# A nanobody against a Bdellovibrionota TPM domain: swaps at the interface

The target is a TPM domain-containing protein from Bdellovibrionota, and the stretch used here may be only one domain of it. The binder is a nanobody, a single antibody domain that reaches its target mainly through three loops, CDR1 to CDR3. Both chains are numbered sequentially from their first residue.

Target sequence: MRSPKVEGASEEHEPTPILRALRFVAKKSTGEVRVHVSRDRFEKDPMGTALRLFEEFGMTRTTDRNAVLVYLNRATRRFAVIADEGVHRAVGQKYWDGLAANFSEDLRGTHFENAIALLVFSVGTTLAKKFPRD

Starting nanobody: QVQLVESGGALVQPGGSLRLSCAASGFTISDYTSRWYRQAPGKEREWVAGMSSVQSFISYEDSVKGRFTISRDDARNTVYLQMNSLKPEDTAVYYCNVWGPDSYWGQGTQVTVSS

The site was almost entirely helical, with T110 in a loop. It mixed greasy residues (F24, L118, F121), acids (E105, D106), bases (R20, K129, K130) and polar residues such as N102 and N114. In the starting model, the nanobody's F57 packed on P17, N114, A117, L118 and F121, while its D31 and R35 formed salt bridges with K129 and D106. W99, in CDR3, lay against L99, N102, L119 and S122. Every pose and every verdict on binding below was computed; none was measured.

## G50R

The first mutant put arginine in place of the CDR2 glycine G50, and it was much less likely to bind, by the model. The parent stayed as it was. G50 had made only slight contact with the target's L118. R50 packed on L118 and D106 and formed a salt bridge with D106, but R35 lost its H-bond to the backbone of N102, W47 its H-bond to D106, and S56 its backbone H-bond to R20. The likely reason is size: a long side chain where there had been none seems to have disturbed its neighbors.

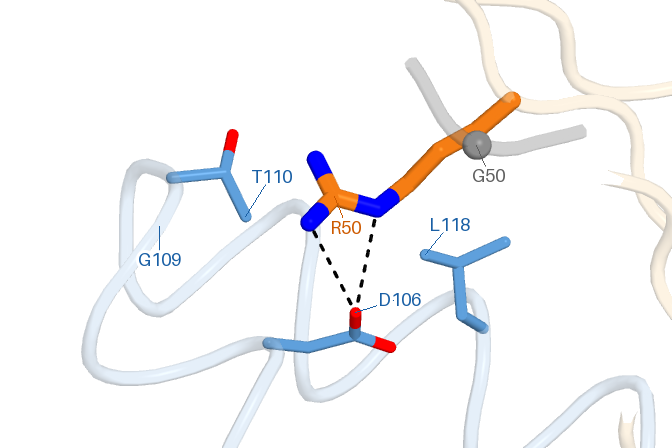
Close-up of G50R, with the old side chain in gray, the new one in orange and target residues D106, G109, T110 and L118 in blue. Here and below, any dashes link polar atoms that lie close in one sampled model; some don't hold up in repeat predictions, and the text doesn't count them.

## S53Y, F57Q and W99Y

This mutant changed two CDR2 residues and one in CDR3, and the three swaps together were predicted to impair binding severely. The parent was kept. S53 had an H-bond to T125, F57 sat among P17, N114, A117, L118 and F121, and W99 packed on L99, N102, L119 and S122. The model gave no placement of the mutant that could be trusted, so its new contacts can't be read. Trading F57 for polar glutamine probably hurt on such a greasy patch, but the swaps weren't separated.

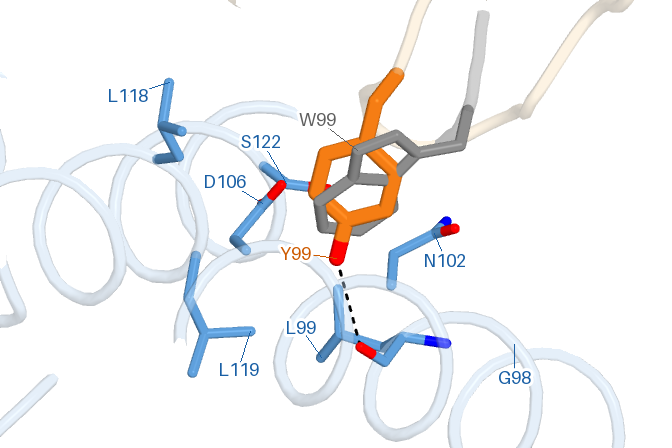
Close-up of W99Y with target residues G98, L99, N102, D106, L118, L119 and S122.

## S52K, S53G and S59T

All three swaps fell in CDR2, and the mutant was far less likely to bind, by the model, so the parent carried on. S52 had packed on F121, S53 had its H-bond to T125, and S59 had H-bonded to T110 and N114 while packing on N114. Again the predicted pose was too uncertain to interpret. Glycine has no side chain with which to replace the serine's H-bond at 53, though that may be only part of the story.

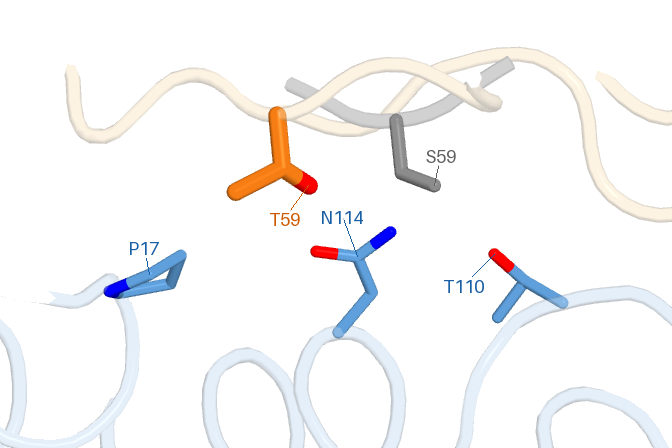
Close-up of S59T with target residues P17, T110 and N114.

## S59D

Here S59 changed alone, to aspartate, and the mutant was less likely to bind, by the model. The parent was retained. D59 kept everything S59 had: H-bonds to T110 and N114, and packing on N114. The contacts therefore don't explain the drop. The added negative charge, with no basic partner in the model, may be the cost.

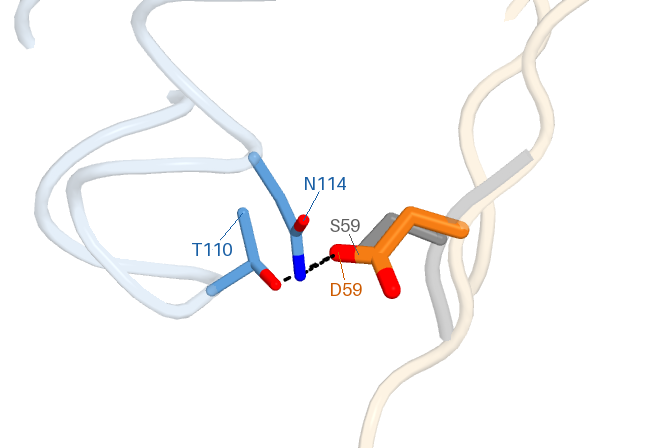
Close-up of S59D with target residues T110 and N114.

## Q55E, P101L and S103D

One CDR2 swap and two in CDR3 were made together, and this mutant was predicted to improve binding. It became the new parent. Q55 had no lasting contact, whereas E55 packed on F24 and F121 and made a backbone H-bond to R20, taking over from the one S56 lost. L101 packed on Y95, which P101 had only grazed, and D103 gained an H-bond to N102. W47 also came to pack on D106. An acid near basic R20 is a plausible help, but the three swaps can't be credited separately.

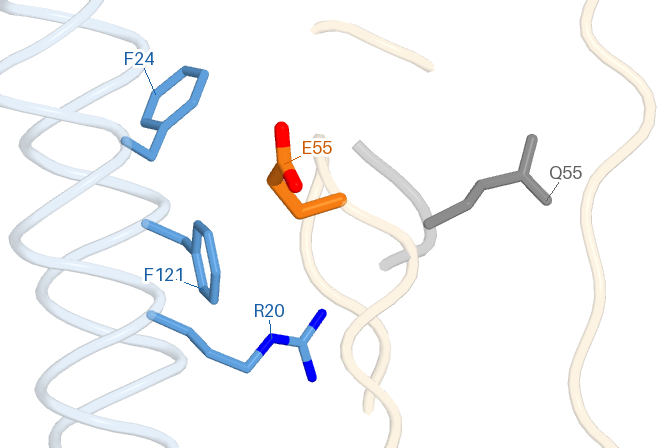
Close-up of Q55E, with the old binder laid onto the new pose, and target residues R20, F24 and F121.

## V54P

Proline replaced V54 in CDR2, and predicted binding was essentially unchanged, so the parent stayed. V54 had packed on F24 and F121; P54 kept only F24. S53 lost its H-bond to T125, while L101 gained packing on T126. Proline is also nonpolar, which may be why the greasy contact partly survived.

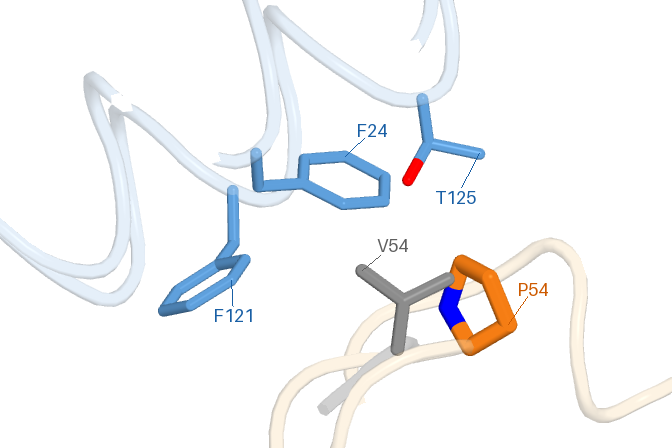
Close-up of V54P with target residues F24, F121 and T125.

## S52G, S53W and S59T

This CDR2 triple was much less likely to bind, by the model, and was dropped in favor of the parent. At stake were S52's packing on F121, S53's H-bond to T125, and S59's H-bonds and packing at T110 and N114. No dependable pose emerged to show what replaced them. Tryptophan is far bulkier than serine and may not have fitted at 53, but the other two swaps could equally be to blame.

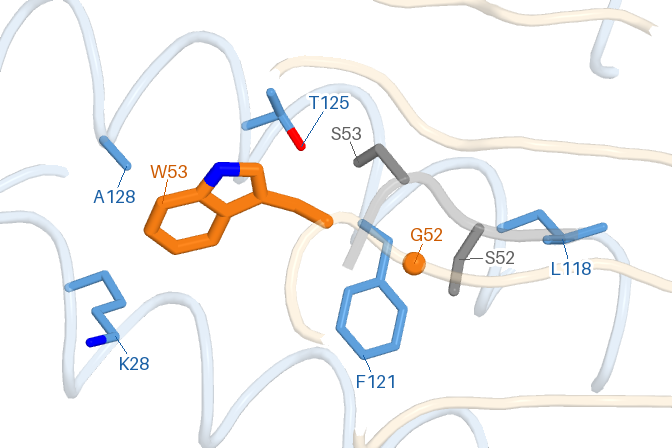
Close-up of S53W and S52G with target residues K28, L118, F121, T125 and A128.

## D31P, V54E and S59W

With one swap in CDR1 and two in CDR2, this mutant was predicted to impair binding by a wide margin. The parent went forward unchanged. D31 had packed on K129 and formed a salt bridge with it, V54 had packed on F24 and F121, and S59 had held T110 and N114. The mutant's own contacts were left unresolved. Proline can't supply the charge that paired D31 with K129, a probable loss among several possible ones.

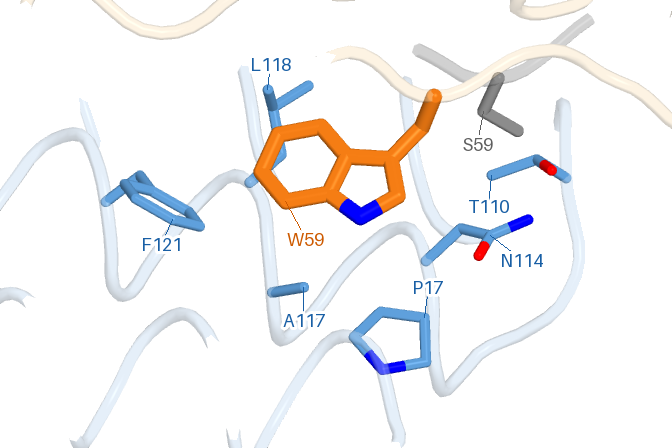
Close-up of S59W with target residues P17, T110, N114, A117, L118 and F121.

## R35F, M51F and W99Q

These swaps touched all three CDRs, and the mutant was far less likely to bind, by the model. The parent held its place. This time the pose was readable. R35 had a salt bridge with D106 and H-bonds to N102 and its backbone; F35 only packed on N102. F51, like M51, made slight contact with L118. Q99 kept the packing on L99, N102 and S122 and added H-bonds to N102 and the backbone of L99. Elsewhere, T33 gained an H-bond to S122 and Y37 one to N102, while L101 lost Y95 and D103 lost N102. The uncharged F35 left D106 without its salt bridge, which probably mattered, though it wasn't tested alone.

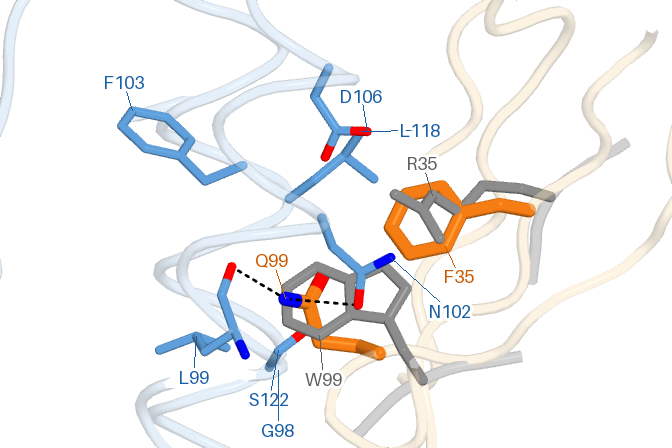
Close-up of W99Q and R35F with target residues G98, L99, N102, F103, D106, L118 and S122.

## D31E

Glutamate replaced D31 in CDR1, with no real change in predicted binding, and the parent was kept. E31 preserved the salt bridge with K129 but not the packing on it. The shared negative charge probably accounts for the tie.

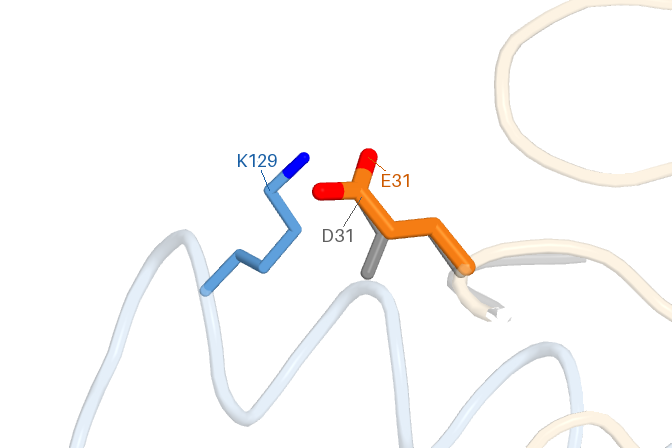
Close-up of D31E with target residue K129.

## G50S

Serine at position 50 made the mutant less likely to bind, by the model, and the parent remained. S50 gained packing on L118, but W47 lost both its H-bond to D106 and its packing there, and S59 no longer packed on N114. Even a small side chain seems to have cost the neighbors more than it earned.

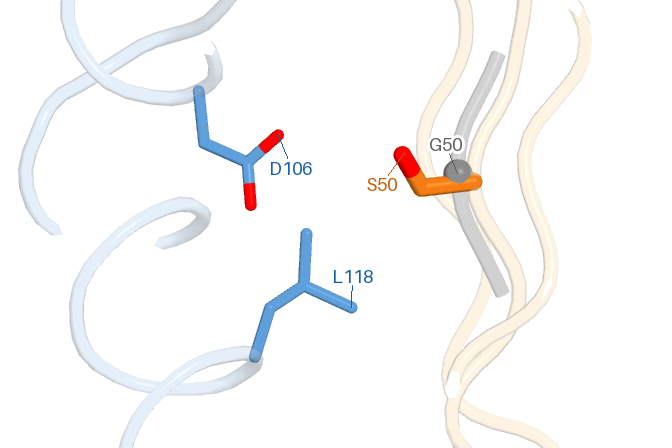
Close-up of G50S with target residues D106 and L118.

## F57Y

Tyrosine took the place of F57 in CDR2, and the swap was predicted to impair binding, leaving the parent in place. Y57 kept all the packing on P17, N114, A117, L118 and F121 and even added an H-bond to N114. The contacts alone would not have foretold this result. Perhaps the polar hydroxyl paid more to leave water than its H-bond returned.

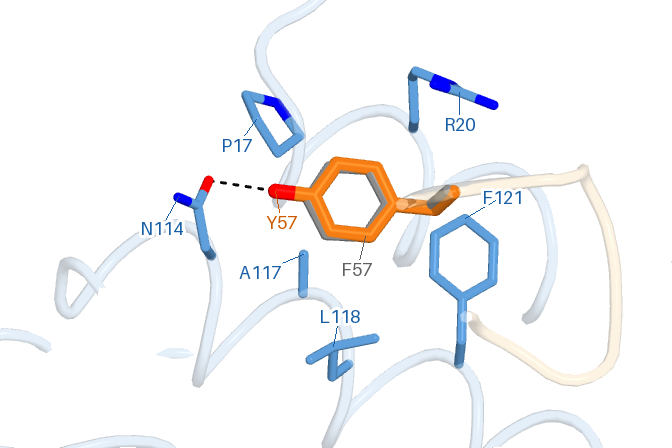
Close-up of F57Y with target residues P17, R20, N114, A117, L118 and F121.

## S59H

Histidine replaced S59, and the mutant was less likely to bind, by the model; the parent was not displaced. H59 still H-bonded to and packed on N114 but lost both kinds of contact with T110, and W47 stopped packing on D106. The larger ring probably fitted less well than serine.

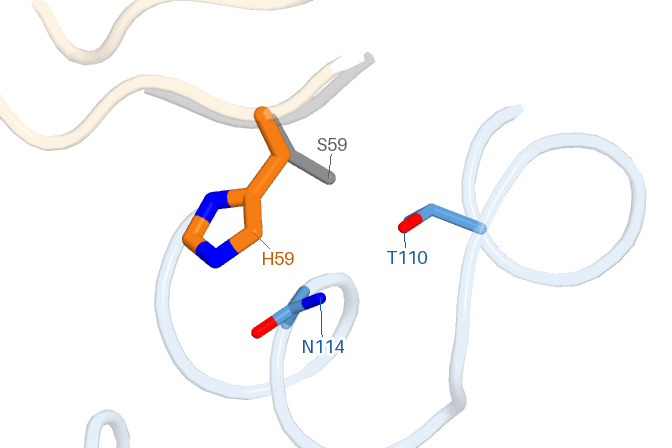
Close-up of S59H with target residues T110 and N114.

## S53E, E55R and F57K

Three charged residues entered CDR2 at once, and predicted binding fell sharply, so the parent stood. The parent's S53 H-bonded to T125, E55 packed on F24 and F121 with a backbone H-bond to R20, and F57 packed on its greasy patch. What the new side chains did can't be said with any confidence. R55 would bring positive charge near R20, and K57 would put charge against nonpolar residues; either could have hurt.

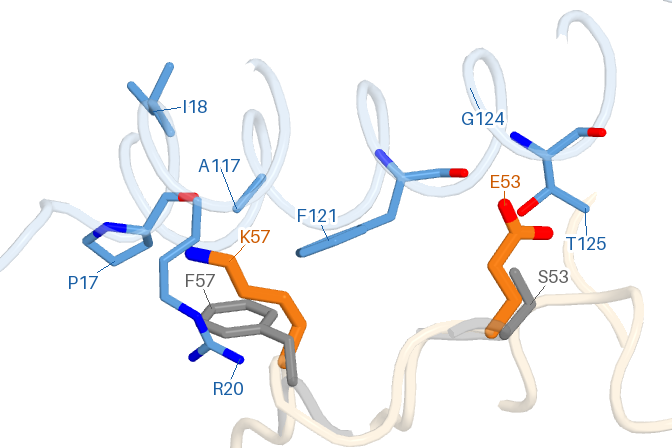
Close-up of F57K and S53E, with the mutant laid onto the earlier design's pose, and target residues P17, I18, R20, A117, F121, G124 and T125.

## S52L, W99S and L101V

This mutant, with one swap in CDR2 and two in CDR3, was much less likely to bind, by the model, and the parent continued. S52 had packed on F121, W99 on L99, N102 and S122, and L101 on Y95. The model offered no reliable view of the replacements. Serine is too small to cover what tryptophan had covered, which is a likely contributor.

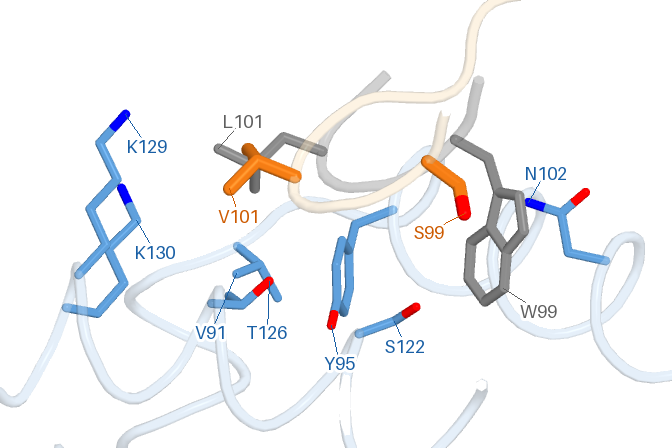
Close-up of W99S and L101V with target residues V91, Y95, N102, S122, T126, K129 and K130.

## D31N, S52V and S53D

Swaps at one CDR1 and two CDR2 positions were together predicted to impair binding badly, and the parent was left as it was. N31 still packed on K129 but lost the salt bridge, V52 kept S52's packing on F121, and D53 lost the H-bond to T125. R35 lost its H-bond to N102 but packed on D106, T33 gained an H-bond to S122, and W99 packed on Y95. Losing the charge at 31 is a reasonable suspect, not a proven one.

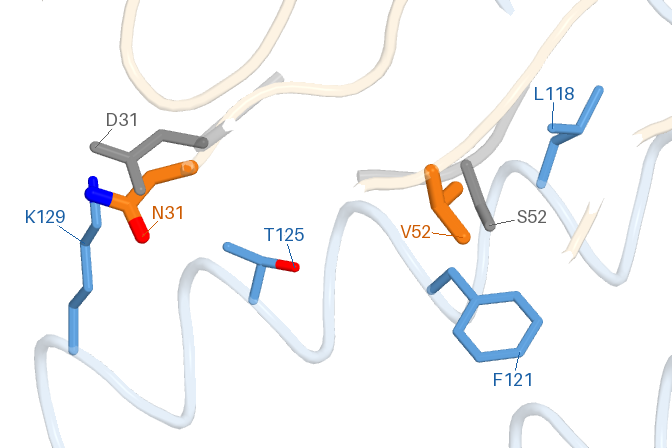
Close-up of D31N and S52V with target residues L118, F121, T125 and K129.

## S53L

Leucine replaced S53 alone, and the mutant was about as likely to bind as the parent, by the model; the parent was kept. L53 lost the H-bond to T125 and found no lasting contact, while D31 began packing on T125. That H-bond probably contributed little.

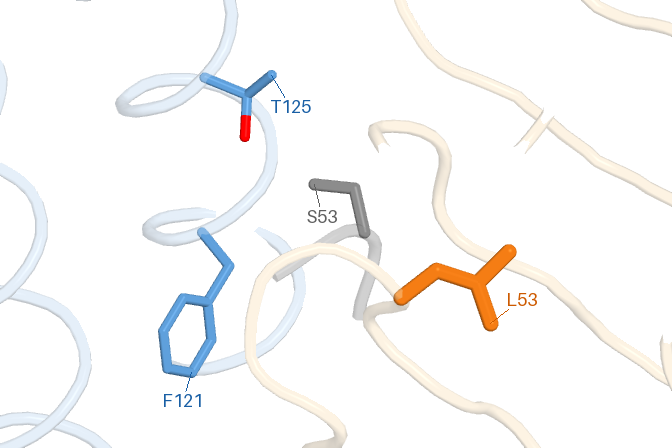
Close-up of S53L with target residues F121 and T125.

## W99F

Phenylalanine replaced W99 in CDR3, and the mutant was more likely to bind, by the model, so it became the new parent. F99 kept L99 and N102, gave up S122, and added Y95 and G98. W47 gained packing on E105. L101 moved from Y95 to K130, and D103 lost its H-bond to N102. A smaller aromatic ring may simply have fitted this surface better.

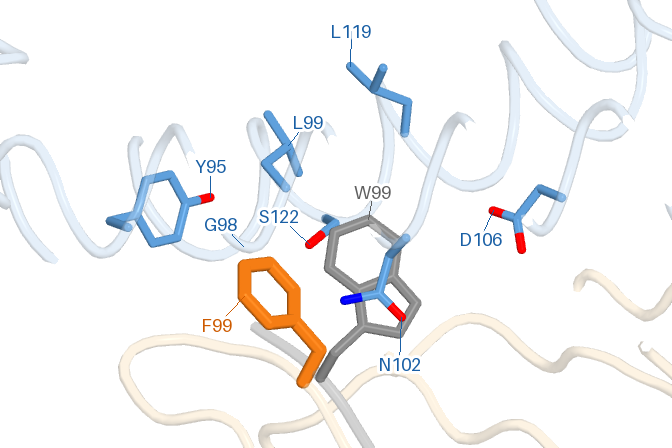
Close-up of W99F with target residues Y95, G98, L99, N102, D106, L119 and S122.

## The final design

The W99F mutant was the best overall. It carried Q55E, W99F, P101L and S103D, and it was far more likely to bind than the starting nanobody, by the model.

Final nanobody: QVQLVESGGALVQPGGSLRLSCAASGFTISDYTSRWYRQAPGKEREWVAGMSSVESFISYEDSVKGRFTISRDDARNTVYLQMNSLKPEDTAVYYCNVFGLDDYWGQGTQVTVSS

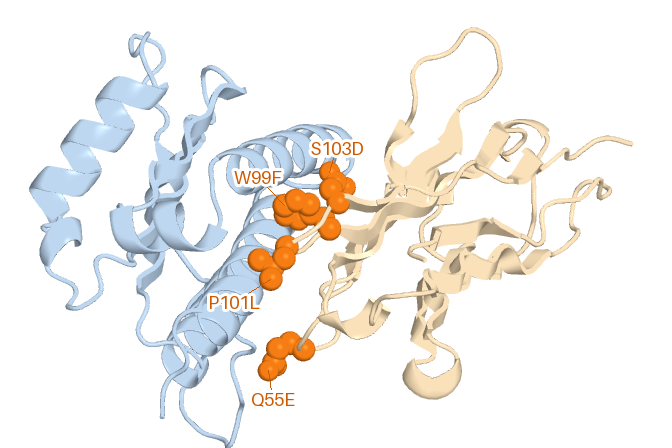
The whole final complex, with the target in pale blue, the binder in pale orange and the side chains that differ from the start as orange spheres.

## What this target wants from a binder

The predictions favor a greasy center ringed by charge and small polar groups. At 57 they favor phenylalanine against P17, A117, L118 and F121: tyrosine alone was worse, and glutamine and lysine appeared only in failed triples. At 99 they favor an aromatic side chain, with phenylalanine ahead of tryptophan; tyrosine, glutamine and serine were tried only alongside other swaps.

At 31 an acid suits K129, and aspartate and glutamate were interchangeable. R35 appears valuable for its salt bridge with D106, though its one replacement came in a triple. E55, L101 and D103 arrived together, so their separate worth is unknown, and D103's H-bond was gone from the final model.

Position 50 is best left as glycine, since both serine and arginine disturbed W47. Position 59 favors serine: aspartate and histidine were each worse alone. Position 53 tolerated leucine, and 54 tolerated proline, so neither seems to need its original side chain. S52 remains unsettled, because it was never changed by itself. The changes to avoid, on these predictions, are bulk at 50, polar additions at 57, and charge or a larger ring at 59.